# Tuning a nanobody against a Streptomyces phasin domain-containing protein

The nanobody covers a helical surface on its target, a phasin domain-containing protein from Streptomyces. Tryptophan, isoleucine and histidine side chains offer places to pack, while arginine and aspartate supply charges.

Target sequence: MSVIDKSTSRDAALQEAFSAEVDALYAQSACGEANAALQCALELRSFLAVAEEHLERVHNIAEADCQMGELSSDDLHRHDQWIEAAEANCDLYGSALDELLLTMPPPSHPNVPRAGPRPKVTATAPPAPPGPRAGAVQARRP

Starting nanobody: EVQLVESGGGVVQPGGSLRLSCVASRIDYKLDFIAWYRQTPGNQRDWLATIDLLDIKFYADSVKGRFTVSRDNAKNTVYLQMNSLRPEDTALYYCRDPEKNYWGQGTLVTVSS

Predicted complex (target, then binder):
């Protein structure tokens, strides 16, 4: 499943900011029609999609181990470490995407309300994500 | 049915190094989330290191700074680099896919002077 086919927690905000559905936005990028802001937003979204899927997989690992039997306190601590790291990665890419969307000018139709989410981002930081295709993502949408 | 296969075990002197490899029996099986364990006779398996889908790495305190887990996606292989080996590192070493609860057969590491 490619990142285009996955949903993320920020898809509604992304679609509002760029006035198109996620799959259409990736198609614009693939055709060379995406401006720099959209390119950056889609890179962050691609990392967020992988990060949010990973968090779900980590939760499923912890759940399956719990159902298989008794877990030691070390096992539980280890699961907590894995979950906490996965959550931090979601926060990293989600907050970076939130900040990008908050700094963008309104769309060319100023009558459209911008009901952006209230992100957890507390500061503007330059994004430094790895590329969206770094081994964990599929090729762009078929 | 997938079986994980460890290799790279052997006999080494204290202070030496070994690199263990973990591969899947099927070439199309991705090693997205791999954990390393070791076991000495009469004891439970001890967790050592984990590499997750995003290349985030976790280590037990007993091996932190001496062992490094890594992945080579081009070779579909996960490695455990073991440096500054001690006699107490002598054990049977396993890789595990915790999502499917698949284990390898183990590779023996012996550290003796």
């Amino acid at each position: 499943m490619s990142v285009i086919d996955k949903s993320t927690s920020r898809d509604a905000a992304l679609q509002e900011a760029f006035s198109a559905e996620v799959d259409a936005l990736y198609a614009q990028s693939a055709c060379g029609e995406a401006n720099a802001a959209l390119q950056c937003a889609l890179e962050l979204r691609s990392f967020l999609a992988v990060a949010e899927e990973h968090l779900e997989r980590v939760h499923n690992i912890a759940e399956a181990d719990c159902q298989m039997g008794e877990l030691s306190s070390d096992d539980l601590h280890r699961h907590d470490q894995w979950i906490e790291a996965a959550e931090a990665n979601c926060d990293l890419y989600g907050s970076a995407l939130d900040e990008l969307l908050l700094t963008m000018p309104p769309p060319s139709h100023p009558n459209v309300p911008r009901a952006g989410p209230r992100p957890k981002v507390t500061a503007t930081a330059p994004p430094a994500p790895p590329g969206p295709r770094a081994g964990a993502v599929q090729a762009r949408r078929p | 049915e997938v079986q994980l296969v460890e290799s790279g075990g052997g006999v080494v002197q204290p202070g030496g190094s070994l690199r263990l490899s973990c591969v899947a029996s099927r070439i199309d099986y991705k090693l997205d989330f791999i954990a390393w364990y070791r076991q000495t006779p009469g004891n439970q398996r001890d967790w050592l290191a984990t590499i997750d889908l995003l290349d985030i790495k976790f280590y037990a305190d007993s091996v932190k700074g001496r062992f490094t887990v890594s992945r080579d996606n081009a070779k579909n292989t996960v490695y455990l680099q073991m440096n500054s080996l001690r006699p107490e590192d002598t054990a049977l070493y396993y890789c595990r896919d915790p999502e499917k609860n698949y284990w390898g057969q183990g590779t023996l590491v012996t550290v003796s002077s």

At the outset, the binder's CDR1 loop lies against target H54, R57, V58, I61 and W82. CDR2 meets target H54, W82 and A85, CDR3 reaches target R57, I61, D65 and M68, and the framework touches target R78.

All structures and outcomes here are computed, and none has been tested experimentally. Each variant is made from, and compared with, the parent sequence, meaning the best design so far. Mutations are always in the binder.

## L54A

Problem: What happens when L54 in CDR2 is shortened to alanine?

Solution: L54A is predicted to impair binding. The leucine rests against target H54, whereas alanine keeps no stable contact. The binder shifts, and although its E99 now packs against target R57, this apparently does not make up for the missing leucine.

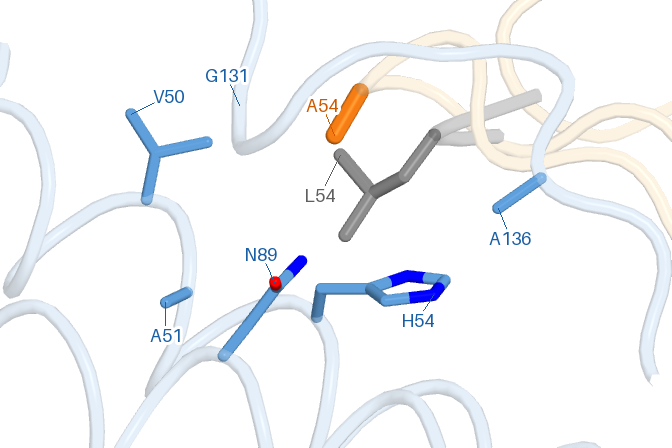
L54A, with the old side chain in gray, the new one in orange and target residues, including V50, H54 and N89, in blue. Throughout, dashed lines are the polar contacts of just the one model drawn; the text counts only contacts that most of the models share.

## L54Y

Problem: How does the design fare with an aromatic tyrosine in place of L54?

Solution: L54Y brings a large predicted loss. Where leucine lay against target H54, no new contacts can be assigned, because the binder cannot be placed reliably. The rigid ring and its hydroxyl may be too bulky or polar for this spot.

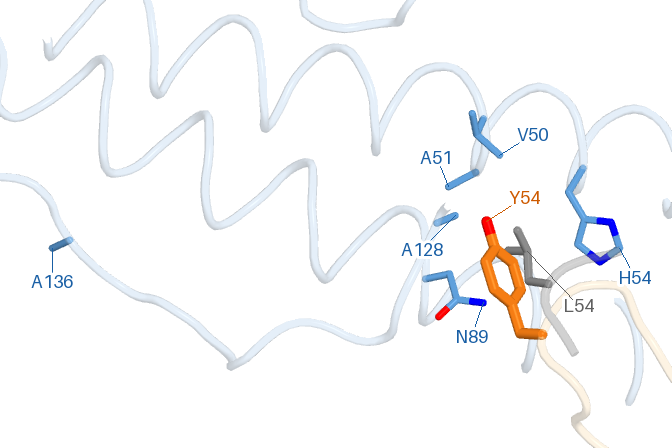
L54Y near target V50, A51, H54 and N89.

## E99D

Problem: Aspartate keeps the charge of E99 in CDR3 but is one methylene shorter. What does the exchange do?

Solution: The calculation strongly disfavors E99D. The glutamate forms a salt bridge with target R57 and leans on target I61, while the variant has no trustworthy bound arrangement. Since the charge is unchanged, reach is probably what matters.

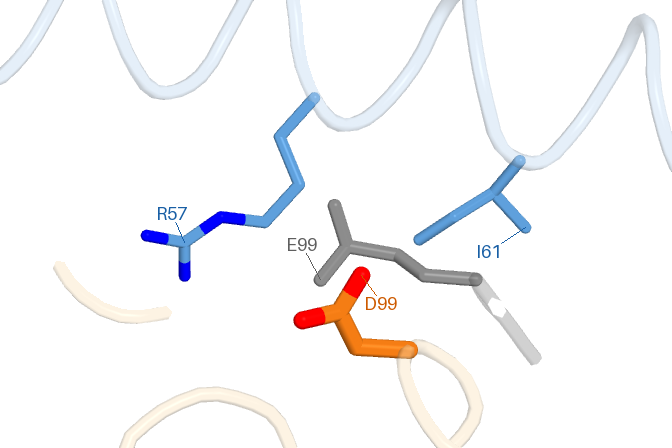
E99D beside target R57 and I61.

## D32W

Problem: What follows from replacing the small, acidic D32 in CDR1 with tryptophan?

Solution: D32W is predicted to be roughly neutral, so D32 stays. The aspartate packs against target R57 and pairs with its charge, whereas tryptophan only grazes it. This salt bridge therefore seems dispensable.

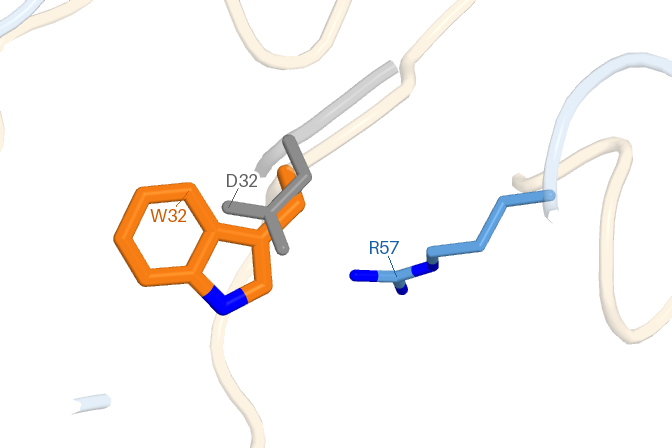
D32W next to target R57.

## R96L

Problem: R96 in CDR3 becomes an uncharged leucine. How does the variant rank?

Solution: R96L ranks far worse. The arginine makes a salt bridge with target D65, which leucine cannot form, and the binder's placement becomes uncertain. Putting a hydrophobic group near that carboxylate may be part of the cost.

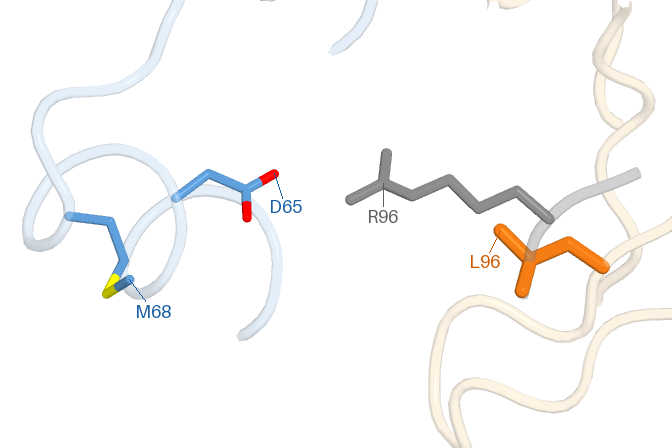
R96L with target D65 and M68.

## L54I

Problem: Does it matter if L54 in CDR2 is exchanged for its isomer, isoleucine?

Solution: L54I ranks about the same and is not adopted. Isoleucine preserves the packing against target H54 and also reaches target N89, while binder E99 adds packing against target R57. Taken with alanine and tyrosine, this suggests that a medium-sized aliphatic side chain suits the position.

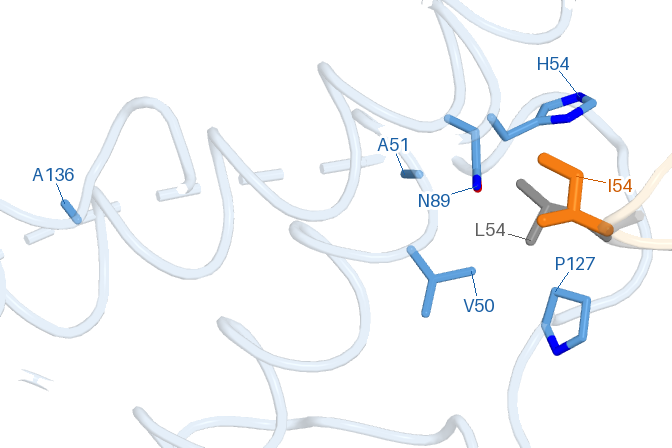
L54I among target V50, A51, H54 and N89.

## K57I

Problem: What is the effect of turning the positively charged K57 in CDR2 into isoleucine?

Solution: K57I gives a large predicted gain, and this variant becomes the parent sequence. Neither side chain has a lasting contact with the target, but the binder repositions. Its D52 gains a hydrogen bond and packing with target W82, while its F58 leaves target A85. The benefit is presumably indirect, perhaps arising from how CDR2 sits.

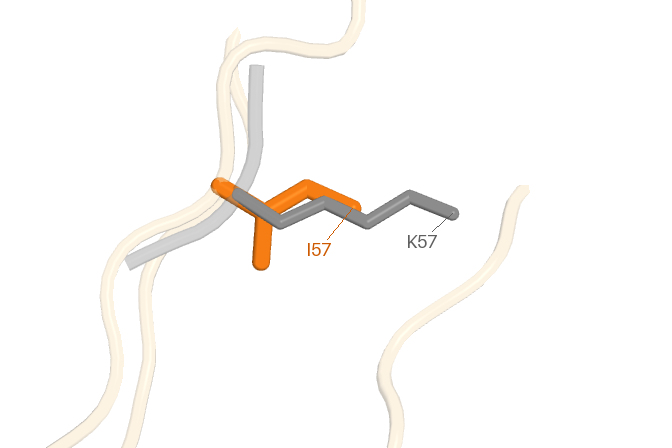
K57I, with the old binder laid onto the new pose and no target residue near enough to draw.

## F33L

Problem: With K57I in place, what happens when F33 in CDR1 becomes leucine?

Solution: F33L is predicted to be strongly deleterious. In the parent sequence, the phenyl ring nestles among target H54, R57, I61 and W82. With leucine, no dependable pose emerges, which suggests that hydrophobicity alone cannot replace a broad, flat ring.

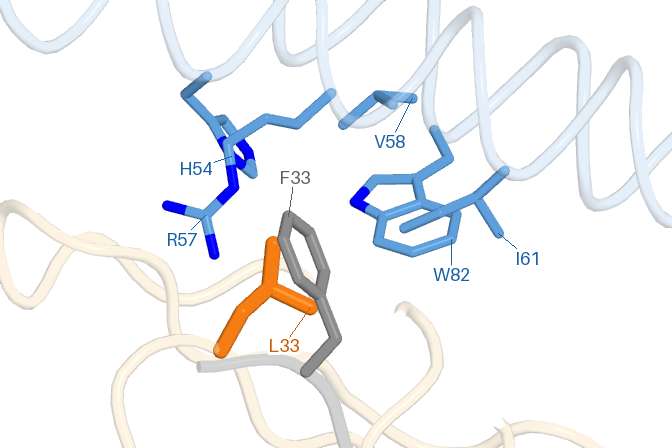
F33L amid target H54, R57, V58, I61 and W82.

## R96D

Problem: Aspartate reverses the charge of R96 in CDR3. What is the outcome?

Solution: R96D leaves the ranking essentially unchanged, and R96 is retained. The salt bridge to target D65 disappears, aspartate finds no regular partner, and the binder moves. The contacts do not explain this tolerance, but the bridge appears inessential in this parent sequence.

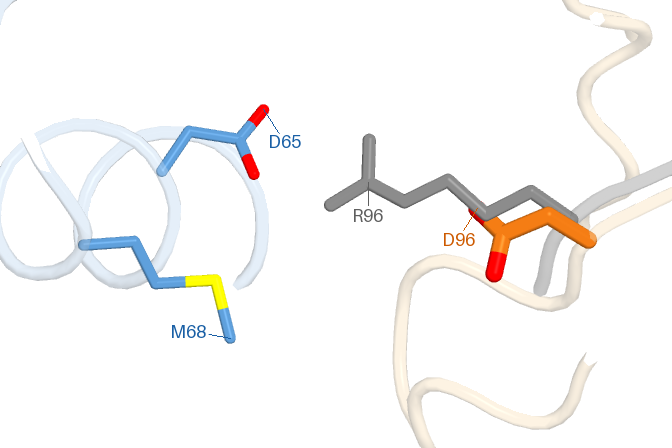
R96D alongside target D65 and M68.

## F33M

Problem: How does a flexible methionine compare with F33 in CDR1?

Solution: F33M ranks far below the parent sequence. Methionine holds on to target W82 but gives up the ring's contacts with H54, R57 and I61. As the binder shifts, its L53 meets target R57, its L54 meets target V50 and its F58 returns to target A85. These additions seem a poor substitute for the ring's packing.

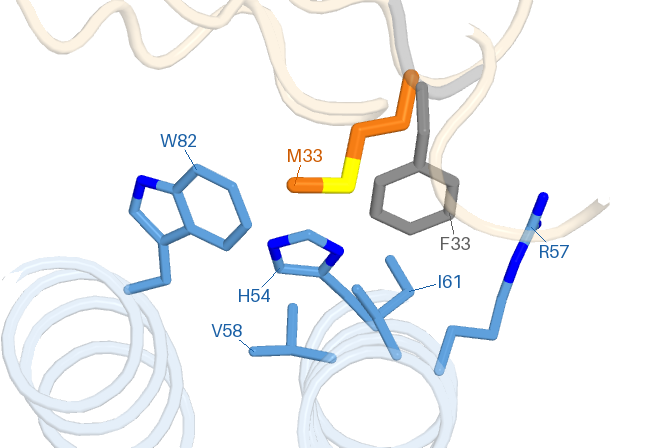
F33M with target H54, R57, V58, I61 and W82.

## I57T

Problem: I57 in CDR2 is changed to the smaller, polar threonine. What results?

Solution: I57T is about neutral in the calculation, so isoleucine remains. The pose changes, though neither residue engages the target consistently. The earlier gain may thus reflect removal of lysine, or the beta-branching that isoleucine and threonine share, more than hydrophobicity.

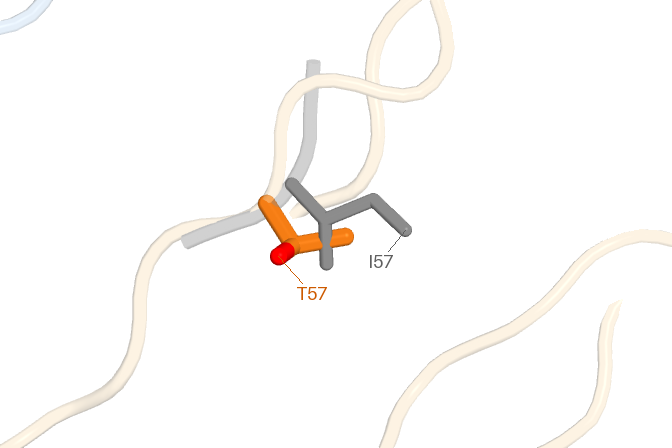
I57T, with no target residue close enough to be shown.

## F58Y

Problem: What does adding a hydroxyl to F58 in CDR2, making it tyrosine, do?

Solution: The result of F58Y is a predicted loss. Phenylalanine lies against target Q81 and W82, while tyrosine retains only W82. The hydroxyl may be awkward to accommodate, or costly to strip of water, at this part of the helix.

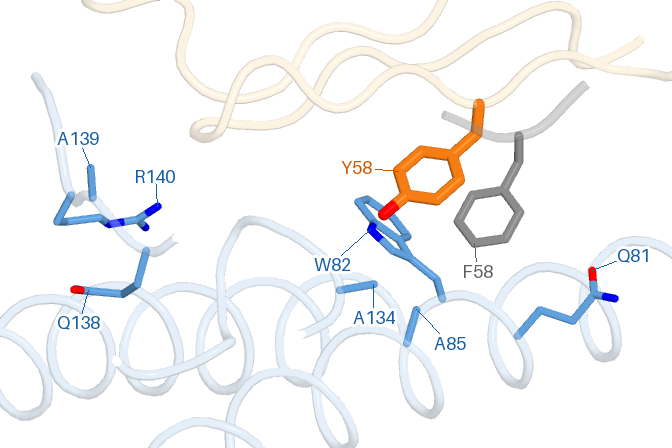
F58Y near target residues including Q81, W82 and A85.

## R96I

Problem: How does the design respond to isoleucine in place of R96 in CDR3?

Solution: R96I is disfavored by the calculation. The pairing with target D65 is lost, isoleucine makes no persistent contact, and the binder settles differently. Because aspartate is tolerated while isoleucine and, in an earlier parent sequence, leucine are not, polarity may matter more here than the salt bridge.

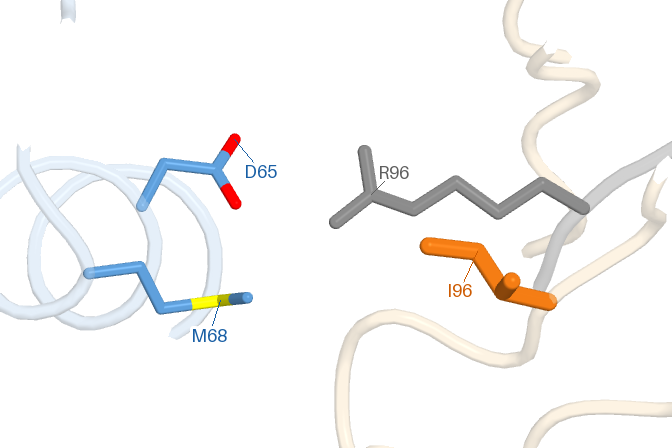
R96I beside target D65 and M68.

## F33V

Problem: Where does a variant with compact, branched valine replacing F33 in CDR1 rank?

Solution: F33V is predicted to impair binding severely. Valine still touches target I61 and W82 but loses H54 and R57. In the altered pose, binder L53 picks up target R57. Valine is probably too short to span the surface that the ring covers.

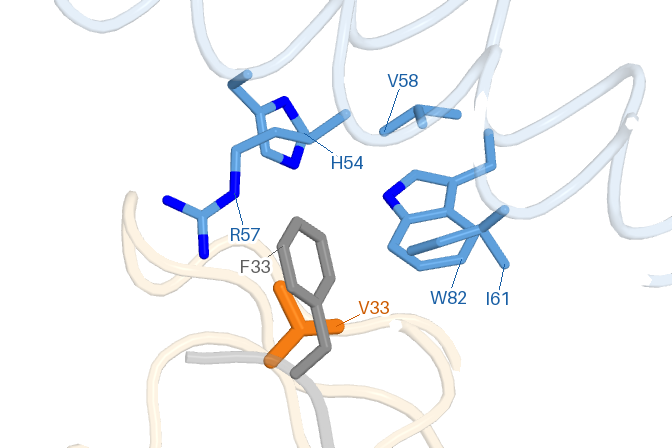
F33V among target H54, R57, V58, I61 and W82.

## F33K

Problem: What if F33 in CDR1 becomes a long, positively charged lysine?

Solution: F33K produces a large predicted loss. The ring that lay against target H54, R57, I61 and W82 is gone, and the complex is too uncertain for new contacts to be read. A positive charge is likely also unwelcome among nonpolar groups and close to target R57.

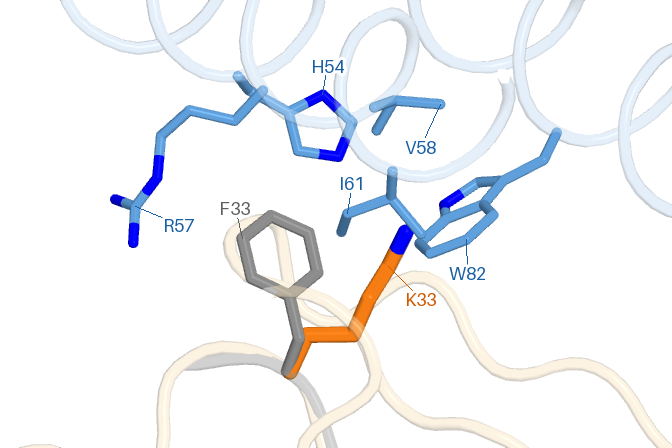
F33K laid onto the earlier design's pose, with target H54, R57, V58, I61 and W82.

## P98L

Problem: P98 in CDR3 is replaced by leucine. How does this affect the design?

Solution: P98L is predicted to improve binding and joins K57I in the parent sequence. Proline contacts target I61, and leucine keeps that contact while extending to target W82. Fuller hydrophobic packing is a plausible cause, although freeing the backbone from proline's ring could contribute.

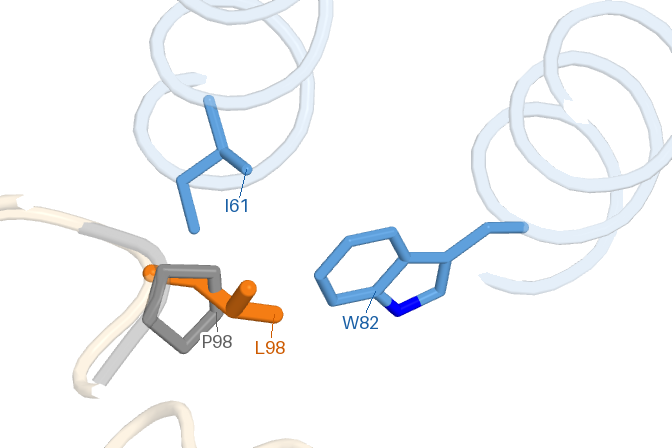
P98L next to target I61 and W82.

## D32E

Problem: What comes of lengthening D32 in CDR1 to glutamate?

Solution: D32E ranks about level with the parent sequence and is not carried forward. Glutamate maintains the salt bridge to target R57 without the aspartate's packing. Together with the tryptophan variant, this points to a tolerant position.

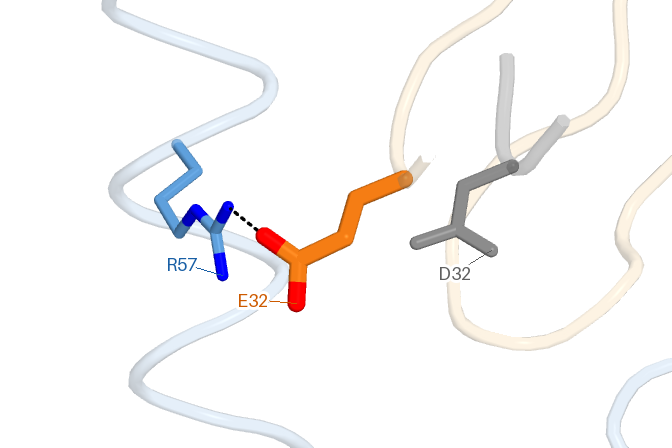
D32E beside target R57.

## The design with K57I and P98L

The best design overall carries K57I and P98L. It ranks far better than the starting nanobody, and its interface is predicted with confidence.

Final sequence: EVQLVESGGGVVQPGGSLRLSCVASRIDYKLDFIAWYRQTPGNQRDWLATIDLLDIIFYADSVKGRFTVSRDNAKNTVYLQMNSLRPEDTALYYCRDLEKNYWGQGTLVTVSS

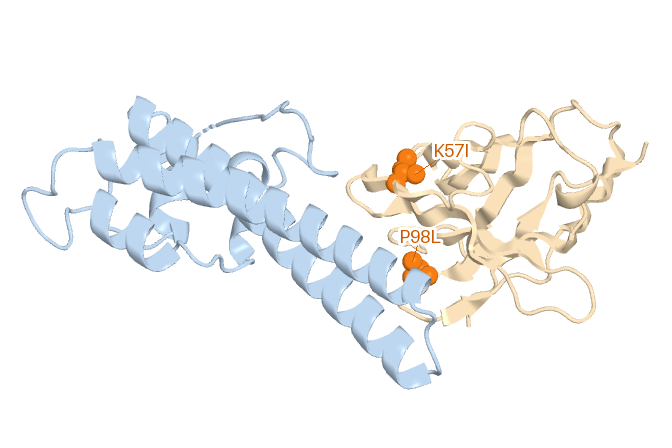
The whole final complex, with the target in pale blue, the binder in pale orange and the side chains changed by K57I and P98L as orange spheres.

## What this target wants from a binder

The predictions favor close packing over target H54, I61 and W82. Binder F33 is central, and leucine, methionine, valine and lysine all bring large predicted losses there. Around it, the calculation prefers leucine to proline at binder position 98, phenylalanine to tyrosine at 58, and leucine or isoleucine at 54. Binder D52 hydrogen bonds to target H54 and W82, and binder W47, T50, L53 and N101 add packing, but their importance is untested.

The salt bridges appear unequal in value. Facing target R57, binder position 99 favors the reach of glutamate, whereas position 32 accepts aspartate, glutamate or tryptophan. Near target D65, binder position 96 tolerates arginine or aspartate. Away from direct contact, isoleucine is strongly favored over lysine at binder position 57, and threonine does about as well.

On these predictions, a binder should avoid losing the ring at 33, shortening the acid at 99, adding a hydroxyl at 58, keeping lysine at 57, placing an aliphatic residue at 96, or making 54 much smaller or bulkier.